Target, a response regulator from Anaerolineae (possibly just one domain of it): MVNLTSILVVDDDPLILSVMLQVLARAVTPSTQIITAYNGEEGLRLARQNLPDVIITDLMMPKMDGFELVESLRREEAAHRTRIIGVSSSGARDARTTAFRKMCDSFLNKPFMPNELIDKLKYVVA

Starting binder, a 73-residue minibinder: MSKTQKEIIKILEKSIKKAEKAKNFWEVKFLKMKADGDADEDDMEMVWLKYQGPASAFSLLKHALKEVKNMKN

In silico complex, binder last:
């Protein structure tokens, strides 16, 4: 099991988020707090409040997207230690997706298997 | 709005309907399997995998439609 204080998961799709929660809950210790958000604005607010060890965020979200979330957070000294796993579709090769990937500690392409999510989590916390 | 812009919008709207239909099909299947309680874990994982593609396409296409509608001459 992975031992962390907290993980923040940000995705605007409720079904994807629900399954990610179930997968992460099986992989972390019972003391780990898993926090969820449905958009970048909510994600940023919760990240500031909780200073999670890991953020897993989708790129494509309404209001504030994953790029804006990570960019905003990287400007904040308190969040320098936060590890970021970026998530986007595998077919997106545009400049914004490329820039997003460069800001992340690791990256996960949709569609992904549950074990791929766990492997990325183990990688960024090691 | 130009004739070409209107044609692109029509194509995007058709593609969005297709993606939404596929997304909804896999969502309903997943939720039914979860509610039944005895679905095989590998089958649930496969359905979730099949859901992610259409869900991502739906999001991307909606974003593209917004971009095309906001284009100015």
């Amino acid at each position: 099991m992975v031992n962390l204080t907290s993980i923040l998961v940000v995705d605007d799709d409720p079904l994807i988020l629900s399954v990610m929660l179930q997968v992460l809950a099986r992989a972390v210790t019972p003391s780990t707090q898993i926090i969820t958000a449905y958009n970048g604005e909510e994600g940023l607010r919760l990240a500031r409040q909780n200073l999670p060890d890991v953020i897993i965020t989708d790129l494509m979200m309404p209001k504030m997207d994953g790029f804006e979330l990570v960019e905003s957070l990287r400007r904040e000294e308190a969040a320098h230690r936060t590890r970021i796993i970026g998530v986007s579709s595998s077919g997106a090769r545009d400049a914004r997706t490329t820039a997003f990937r460069k800001m992340c500690d690791s990256f996960l392409n949709k569609p992904f298997m549950p074990n791929e999510l766990i492997d990325k989590l183990k990688y960024v916390v090691a | 709005m130009s004739k070409t812009q209107k044609e692109i919008i029509k194509i995007l709207e058709k593609s969005i309907k297709k993606a939404e239909k596929a997304k909804n099909f896999w969502e309903v299947k997943f939720l039914k399997m979860k509610a039944d309680g005895d679905a095989d874990e590998d089958d649930m994982e496969m359905v979730w995998l099949k859901y992610q593609g259409p869900a991502s396409a739906f999001s991307l296409l909606k974003h593209a439609l917004k971009e095309v509608k906001n284009m100015k001459n």

The site on the target centred on a hydrophobic surface formed by helical Leu15, Ile16 and Val19 together with Pro111, Phe112, Met113 and Pro114. Around it lay Met60 and the polar residues Asp13, Ser18, Gln22, Arg26, Ser89 and Lys110. The binder met it mainly through its second helix, with Glu27 and Phe30 contributing from the first.

All structures and binding outcomes here were computed, not measured. Each design was built on and compared with the best one so far, called the parent sequence.

## Design 1: position 45

The first mutation was glutamate 45 to aspartate, where the binder's glutamate had rested against the target's Met113 and Pro114. Predicted affinity increased, and Asp45 was carried forward. It touched only Pro114. The shorter side chain may have kept its charge further from this nonpolar patch.

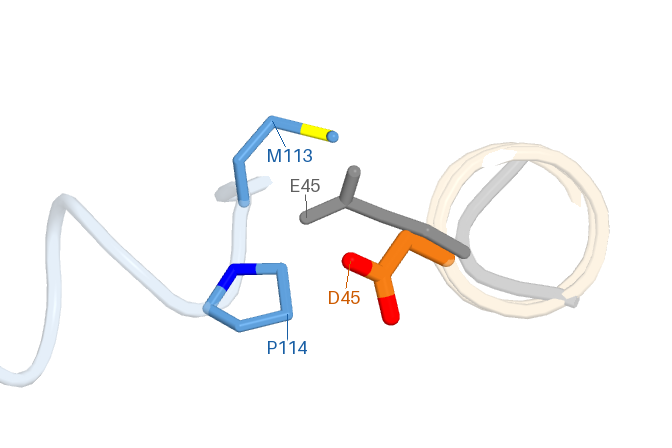
Glutamate 45 to aspartate beside Met113 and Pro114, with the old side chain gray, the new one orange and target residues blue. Throughout, dashed lines are the polar contacts of just the one model drawn; the description keeps to bonds found in a majority of the models.

## Design 2: position 48

Binder Trp48 lay against the target's Ile16, Val19, Met20, Phe112 and Pro114. Changing tryptophan 48 to phenylalanine was expected to enhance affinity, and this became the parent sequence. Phe48 gave up Met20, kept the rest and added Leu15. A smaller, wholly nonpolar ring probably fitted the hydrophobic centre more comfortably.

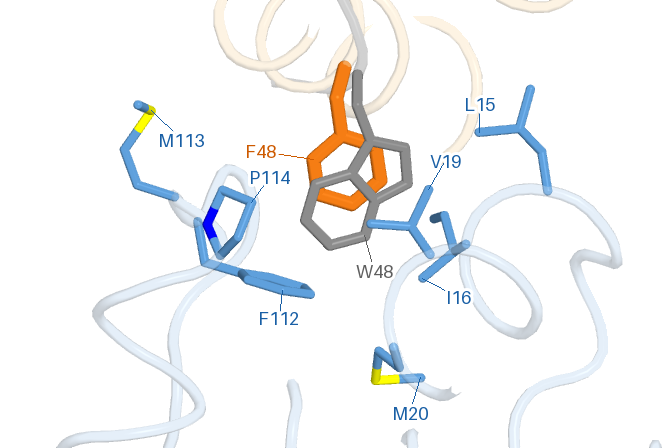
Tryptophan 48 to phenylalanine, with target Leu15, Ile16, Val19, Met20, Phe112, Met113 and Pro114.

## Design 3: position 56

Next came serine 56 to glutamine, at a binder position that only grazed the target's Ser89 and Lys110. The design ranked about level and was not kept. Gln56 reached Ser89 without forming a hydrogen bond, and that contact apparently added little.

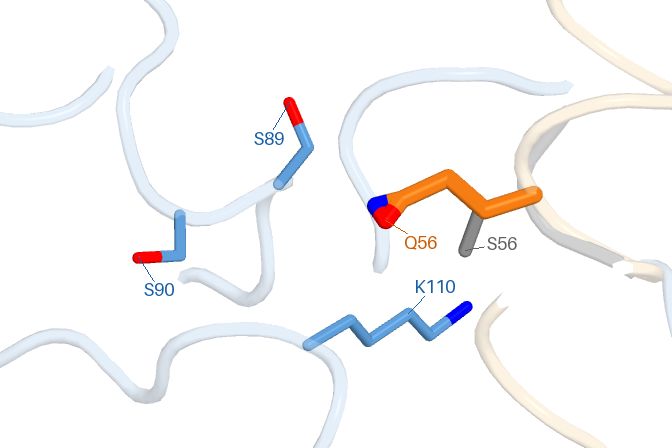
Serine 56 to glutamine near target Ser89, Ser90 and Lys110.

## Design 4: position 51

Binder Tyr51 hydrogen-bonded to the target's Asp13 and lay against that residue, Leu15 and Ile16. With tyrosine 51 to tryptophan, predicted affinity decreased sharply. Trp51 kept the same neighbours but lost the hydrogen bond, and a new one from binder Lys34 to target Ser18 did not compensate. The tyrosine hydroxyl seemed to serve Asp13 in a way the bulkier indole could not.

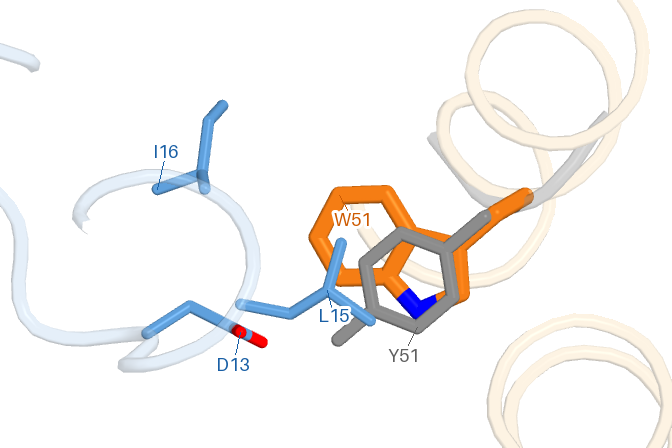
Tyrosine 51 to tryptophan, with target Asp13, Leu15 and Ile16.

## Design 5: position 49

Leucine 49 to valine shortened a binder side chain covering the target's Pro111, Phe112 and Met113. The prediction hardly moved, so leucine stayed. Val49 no longer reached Phe112, suggesting that this particular contact was dispensable.

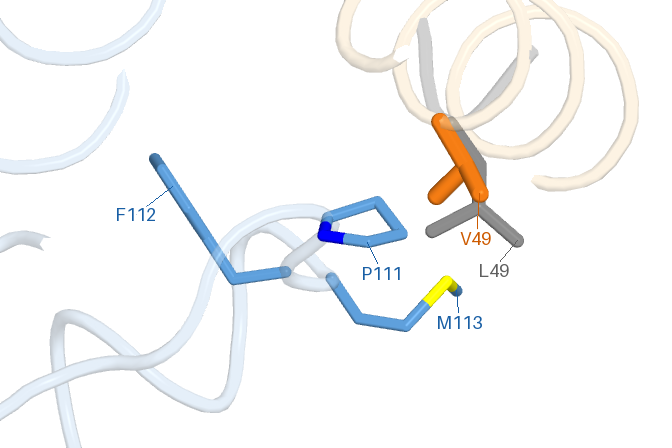
Leucine 49 to valine against target Pro111, Phe112 and Met113.

## Design 6: position 48

In the parent sequence, Phe48 spanned the target's Leu15, Ile16, Val19, Phe112 and Pro114. The mutation phenylalanine 48 to leucine came out behind in the prediction. Leu48 held only Val19 and Pro114, probably being too small to fill the space. Binder Leu31 picked up target Leu15, but the salt bridge from binder Glu41 to target Arg26 disappeared.

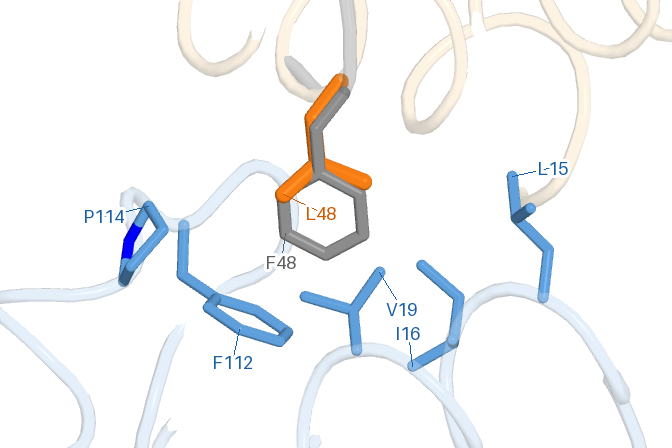
Phenylalanine 48 to leucine among target Leu15, Ile16, Val19, Phe112 and Pro114.

## Design 7: position 48

The same central ring was replaced again, this time by phenylalanine 48 to methionine. This was expected to hurt. Met48 touched only the target's Leu15 and Val19, so a flexible chain apparently could not bridge both sides of the patch as the flat ring had.

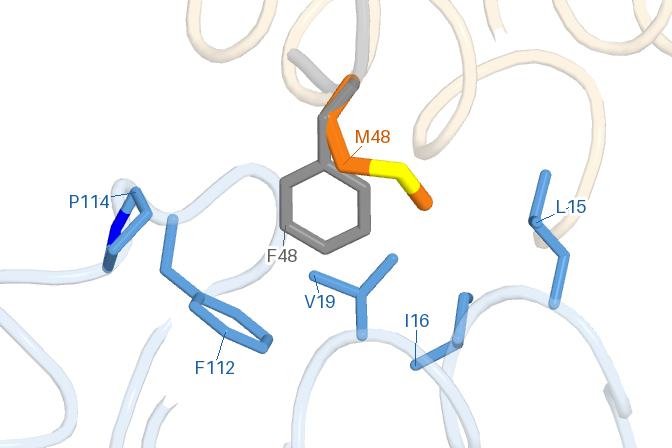
Phenylalanine 48 to methionine among target Leu15, Ile16, Val19, Phe112 and Pro114.

## Design 8: position 51

Tyrosine 51 to leucine removed the binder's ring from target Leu15 and Ile16, and its hydroxyl from Asp13. The design ranked far lower. Leu51 retained Leu15 and Ile16 but not Asp13, while binder Phe48 lost Leu15 and Ile16. New salt bridges, from binder Lys23 to Asp13 and binder Asp45 to target Arg26, did not rescue it. Tyr51 may have both anchored Asp13 and helped seat Phe48.

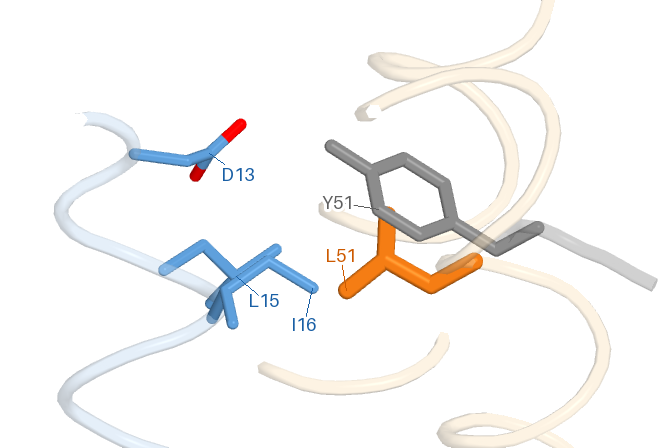
Tyrosine 51 to leucine, with target Asp13, Leu15 and Ile16.

## Design 9: position 27

On the binder's first helix, Glu27 leaned on target Leu15. After glutamate 27 to leucine, predicted affinity was essentially unchanged, and the parent sequence stood. Leu27 also touched Leu15, but binder Phe48 lost that contact, perhaps cancelling any benefit from the greasier side chain.

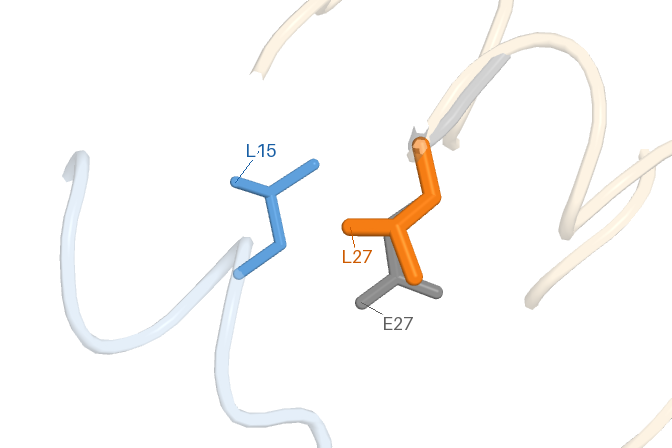
Glutamate 27 to leucine beside target Leu15.

## Design 10: position 48

Phenylalanine 48 to tyrosine added a hydroxyl to the binder ring seated in the target's hydrophobic centre. It was expected to reduce affinity greatly. Tyr48 kept Leu15, Ile16, Val19 and Pro114 but lost Phe112. The likely cost was burying a polar group with no hydrogen-bond partner on the target.

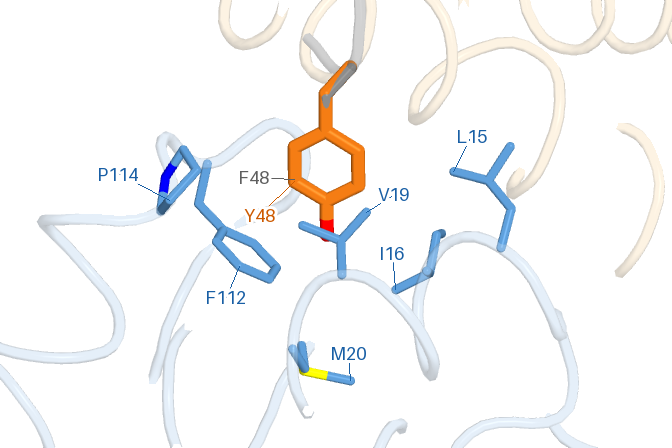
Phenylalanine 48 to tyrosine, with target Leu15, Ile16, Val19, Met20, Phe112 and Pro114.

## Design 11: positions 27, 51, 60 and 63

This design combined glutamate 27 to glutamine, tyrosine 51 to methionine, leucine 60 to isoleucine and histidine 63 to glutamine. Beforehand, binder Glu27 touched target Leu15, Tyr51 held Asp13, Leu15 and Ile16, and His63 met target Met60, which Leu60 only brushed. The combination came out far behind in the prediction.

Met51 lost Asp13, although binder Gln27 and Lys23 both bonded to it instead. Ile60 and Gln63 made no lasting contact, and Phe48 lost target Leu15. Removing Tyr51 was a plausible cause given the earlier designs, but no mutation here was isolated.

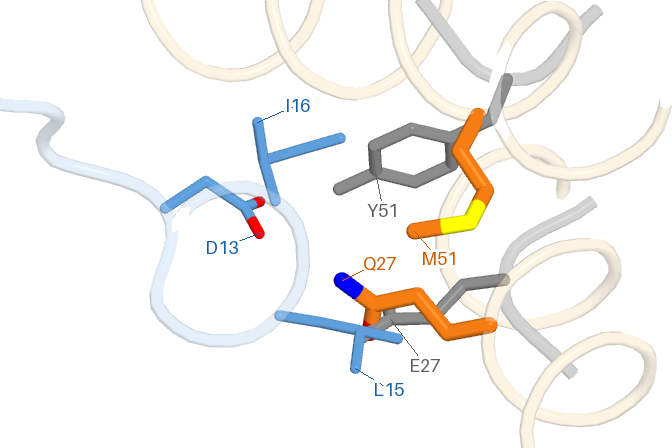
Tyrosine 51 to methionine and glutamate 27 to glutamine, with target Asp13, Leu15 and Ile16.

## Design 12: position 52

Binder Gln52 lay against the target's Pro111 and Phe112 and hydrogen-bonded to the Phe112 backbone. Glutamine 52 to histidine ranked lower. His52 kept those interactions and added Ile16 and Lys110, while binder Leu31 and Ser56 also gained contacts. However, Phe48 lost target Phe112, so the rigid imidazole may have disturbed the central packing.

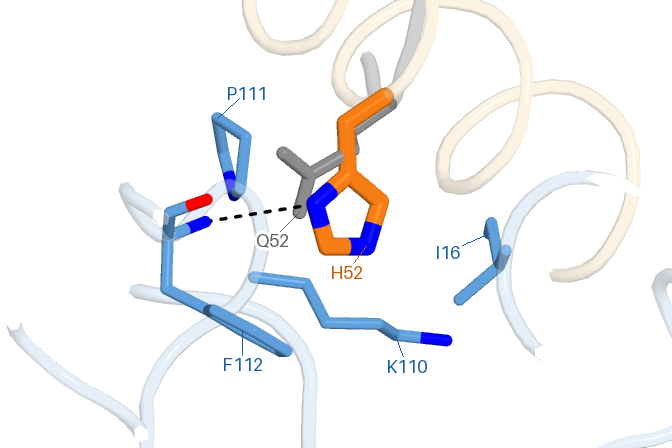
Glutamine 52 to histidine, with target Ile16, Lys110, Pro111 and Phe112.

## Design 13: position 41

Glutamate 41 to aspartate shortened the binder's salt-bridge partner for target Arg26. It was expected neither to help nor to hurt, and was not adopted. Asp41 had no persistent target contact, implying that this peripheral bridge was worth little.

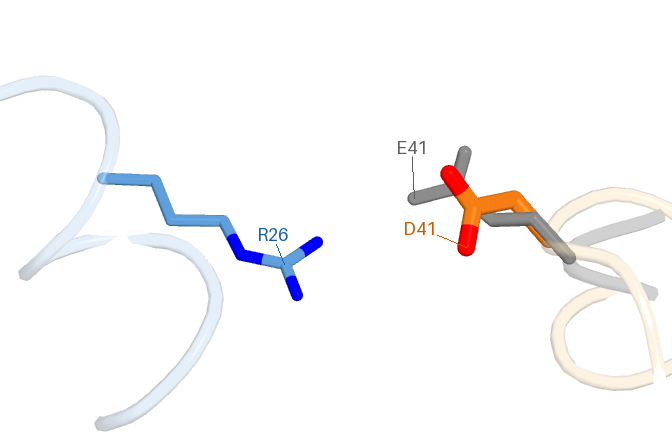
Glutamate 41 to aspartate near target Arg26.

## Design 14: positions 30, 34, 45 and 63

The mutations were phenylalanine 30 to tyrosine, lysine 34 to serine, aspartate 45 to methionine and histidine 63 to tryptophan. In this comparison, the parent sequence had Phe30 on target Leu15 and Val19, Lys34 just reaching Gln22, Asp45 on Met113 and Pro114, and His63 on Met60. Predicted affinity decreased.

Tyr30, Met45 and Trp63 kept their predecessors' partners, Ser34 had none, and Phe48 lost target Leu15. These modest shifts did not reveal which mutation was responsible.

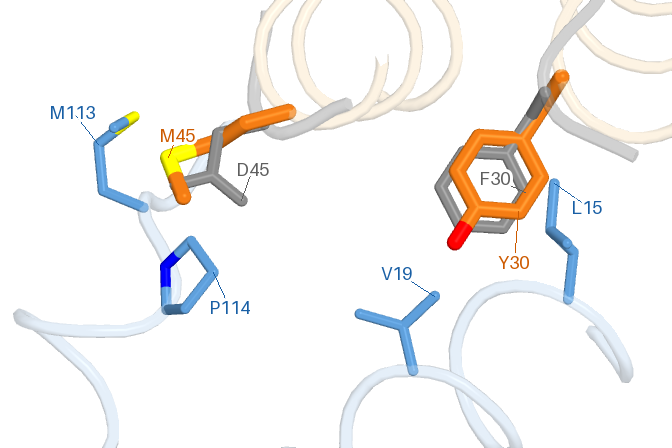
Phenylalanine 30 to tyrosine and aspartate 45 to methionine, with target Leu15, Val19, Met113 and Pro114.

## Design 15: position 55

Binder Ala55 made only a glancing contact with target Asp13. Alanine 55 to glutamine ranked about the same, and alanine remained. Gln55 packed against Asp13 and Ile16 and hydrogen-bonded to target Lys110. The contacts did not explain the lack of gain.

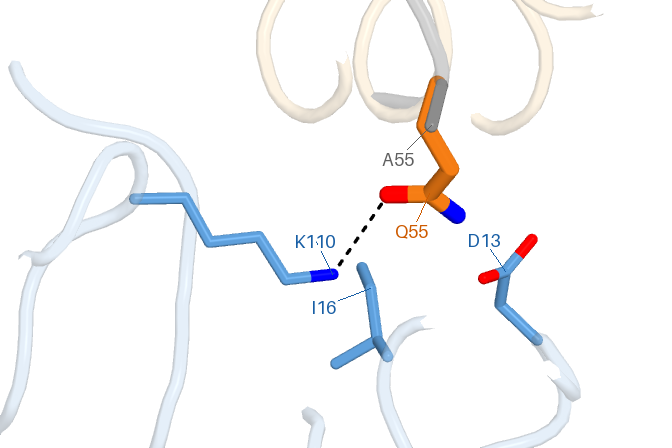
Alanine 55 to glutamine, with target Asp13, Ile16 and Lys110.

## Design 16: positions 34, 49, 50 and 60

Here the mutations were lysine 34 to arginine, leucine 49 to phenylalanine, lysine 50 to glutamate and leucine 60 to glutamate. Binder Leu49 had covered target Pro111, Phe112 and Met113, Lys34 and Leu60 had skimmed target Gln22 and Met60 respectively, and Lys50 had no stable partner. The design came out ahead in the prediction and became the parent sequence.

Arg34 hydrogen-bonded to target Ser18 and Glu60 to target Ser89. Phe49 covered the same stretch as leucine, and Glu50 stayed off the interface. The new polar links or the broader ring could have helped, but the credit could not be divided.

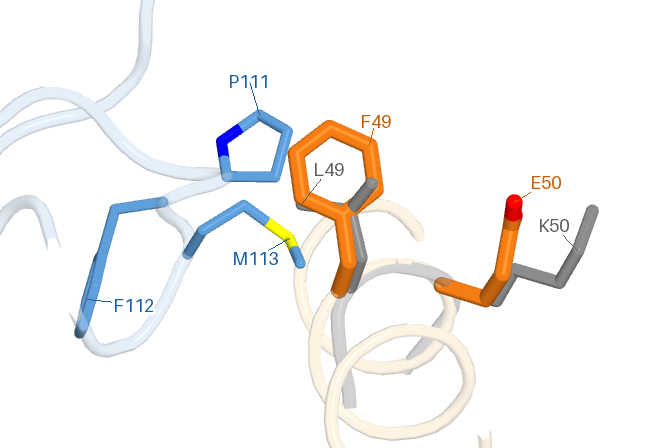
Leucine 49 to phenylalanine and lysine 50 to glutamate, with target Pro111, Phe112 and Met113.

## The resulting binder

Design 16 was the best overall, ranking far higher than the start, with a confidently predicted interface. It carried Arg34, Asp45, Phe48, Phe49, Glu50 and Glu60.

Final sequence: MSKTQKEIIKILEKSIKKAEKAKNFWEVKFLKMRADGDADEDDMDMVFFEYQGPASAFSELKHALKEVKNMKN

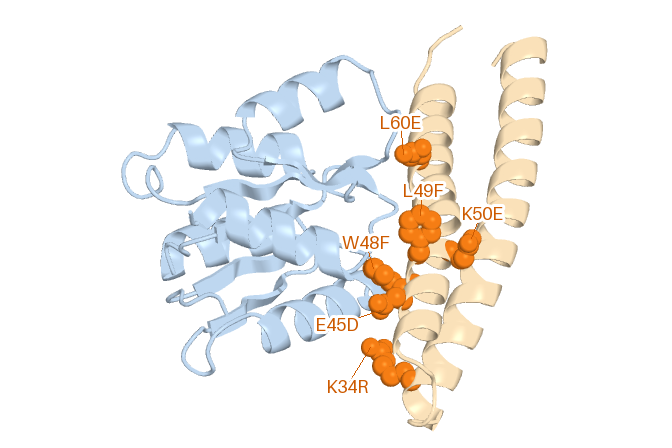
The final complex, with the target pale blue, the binder pale orange and side chains that differ from the start as orange spheres.

## What the target wanted

The predictions favored a nonpolar aromatic ring at binder position 48, bridging the target's Leu15, Ile16 and Val19 to Phe112 and Pro114. Phenylalanine beat tryptophan, leucine and methionine, and tyrosine was especially costly. Position 51, by contrast, needed tyrosine, whose hydroxyl bonded to target Asp13, and every design that replaced it ranked far lower. Glutamine was preferred to histidine against the Phe112 backbone at position 52, and aspartate to glutamate at 45.

Position 49 accepted hydrophobic side chains of different sizes, and the substitutions tried singly at 27, 41, 55 and 56 made little difference. Arg34 and Glu60, reaching the target's serines, were favored only as part of a group. Overall, the predictions argued against trading the fit of Phe48, Tyr51 and Gln52 for extra contacts around the edge.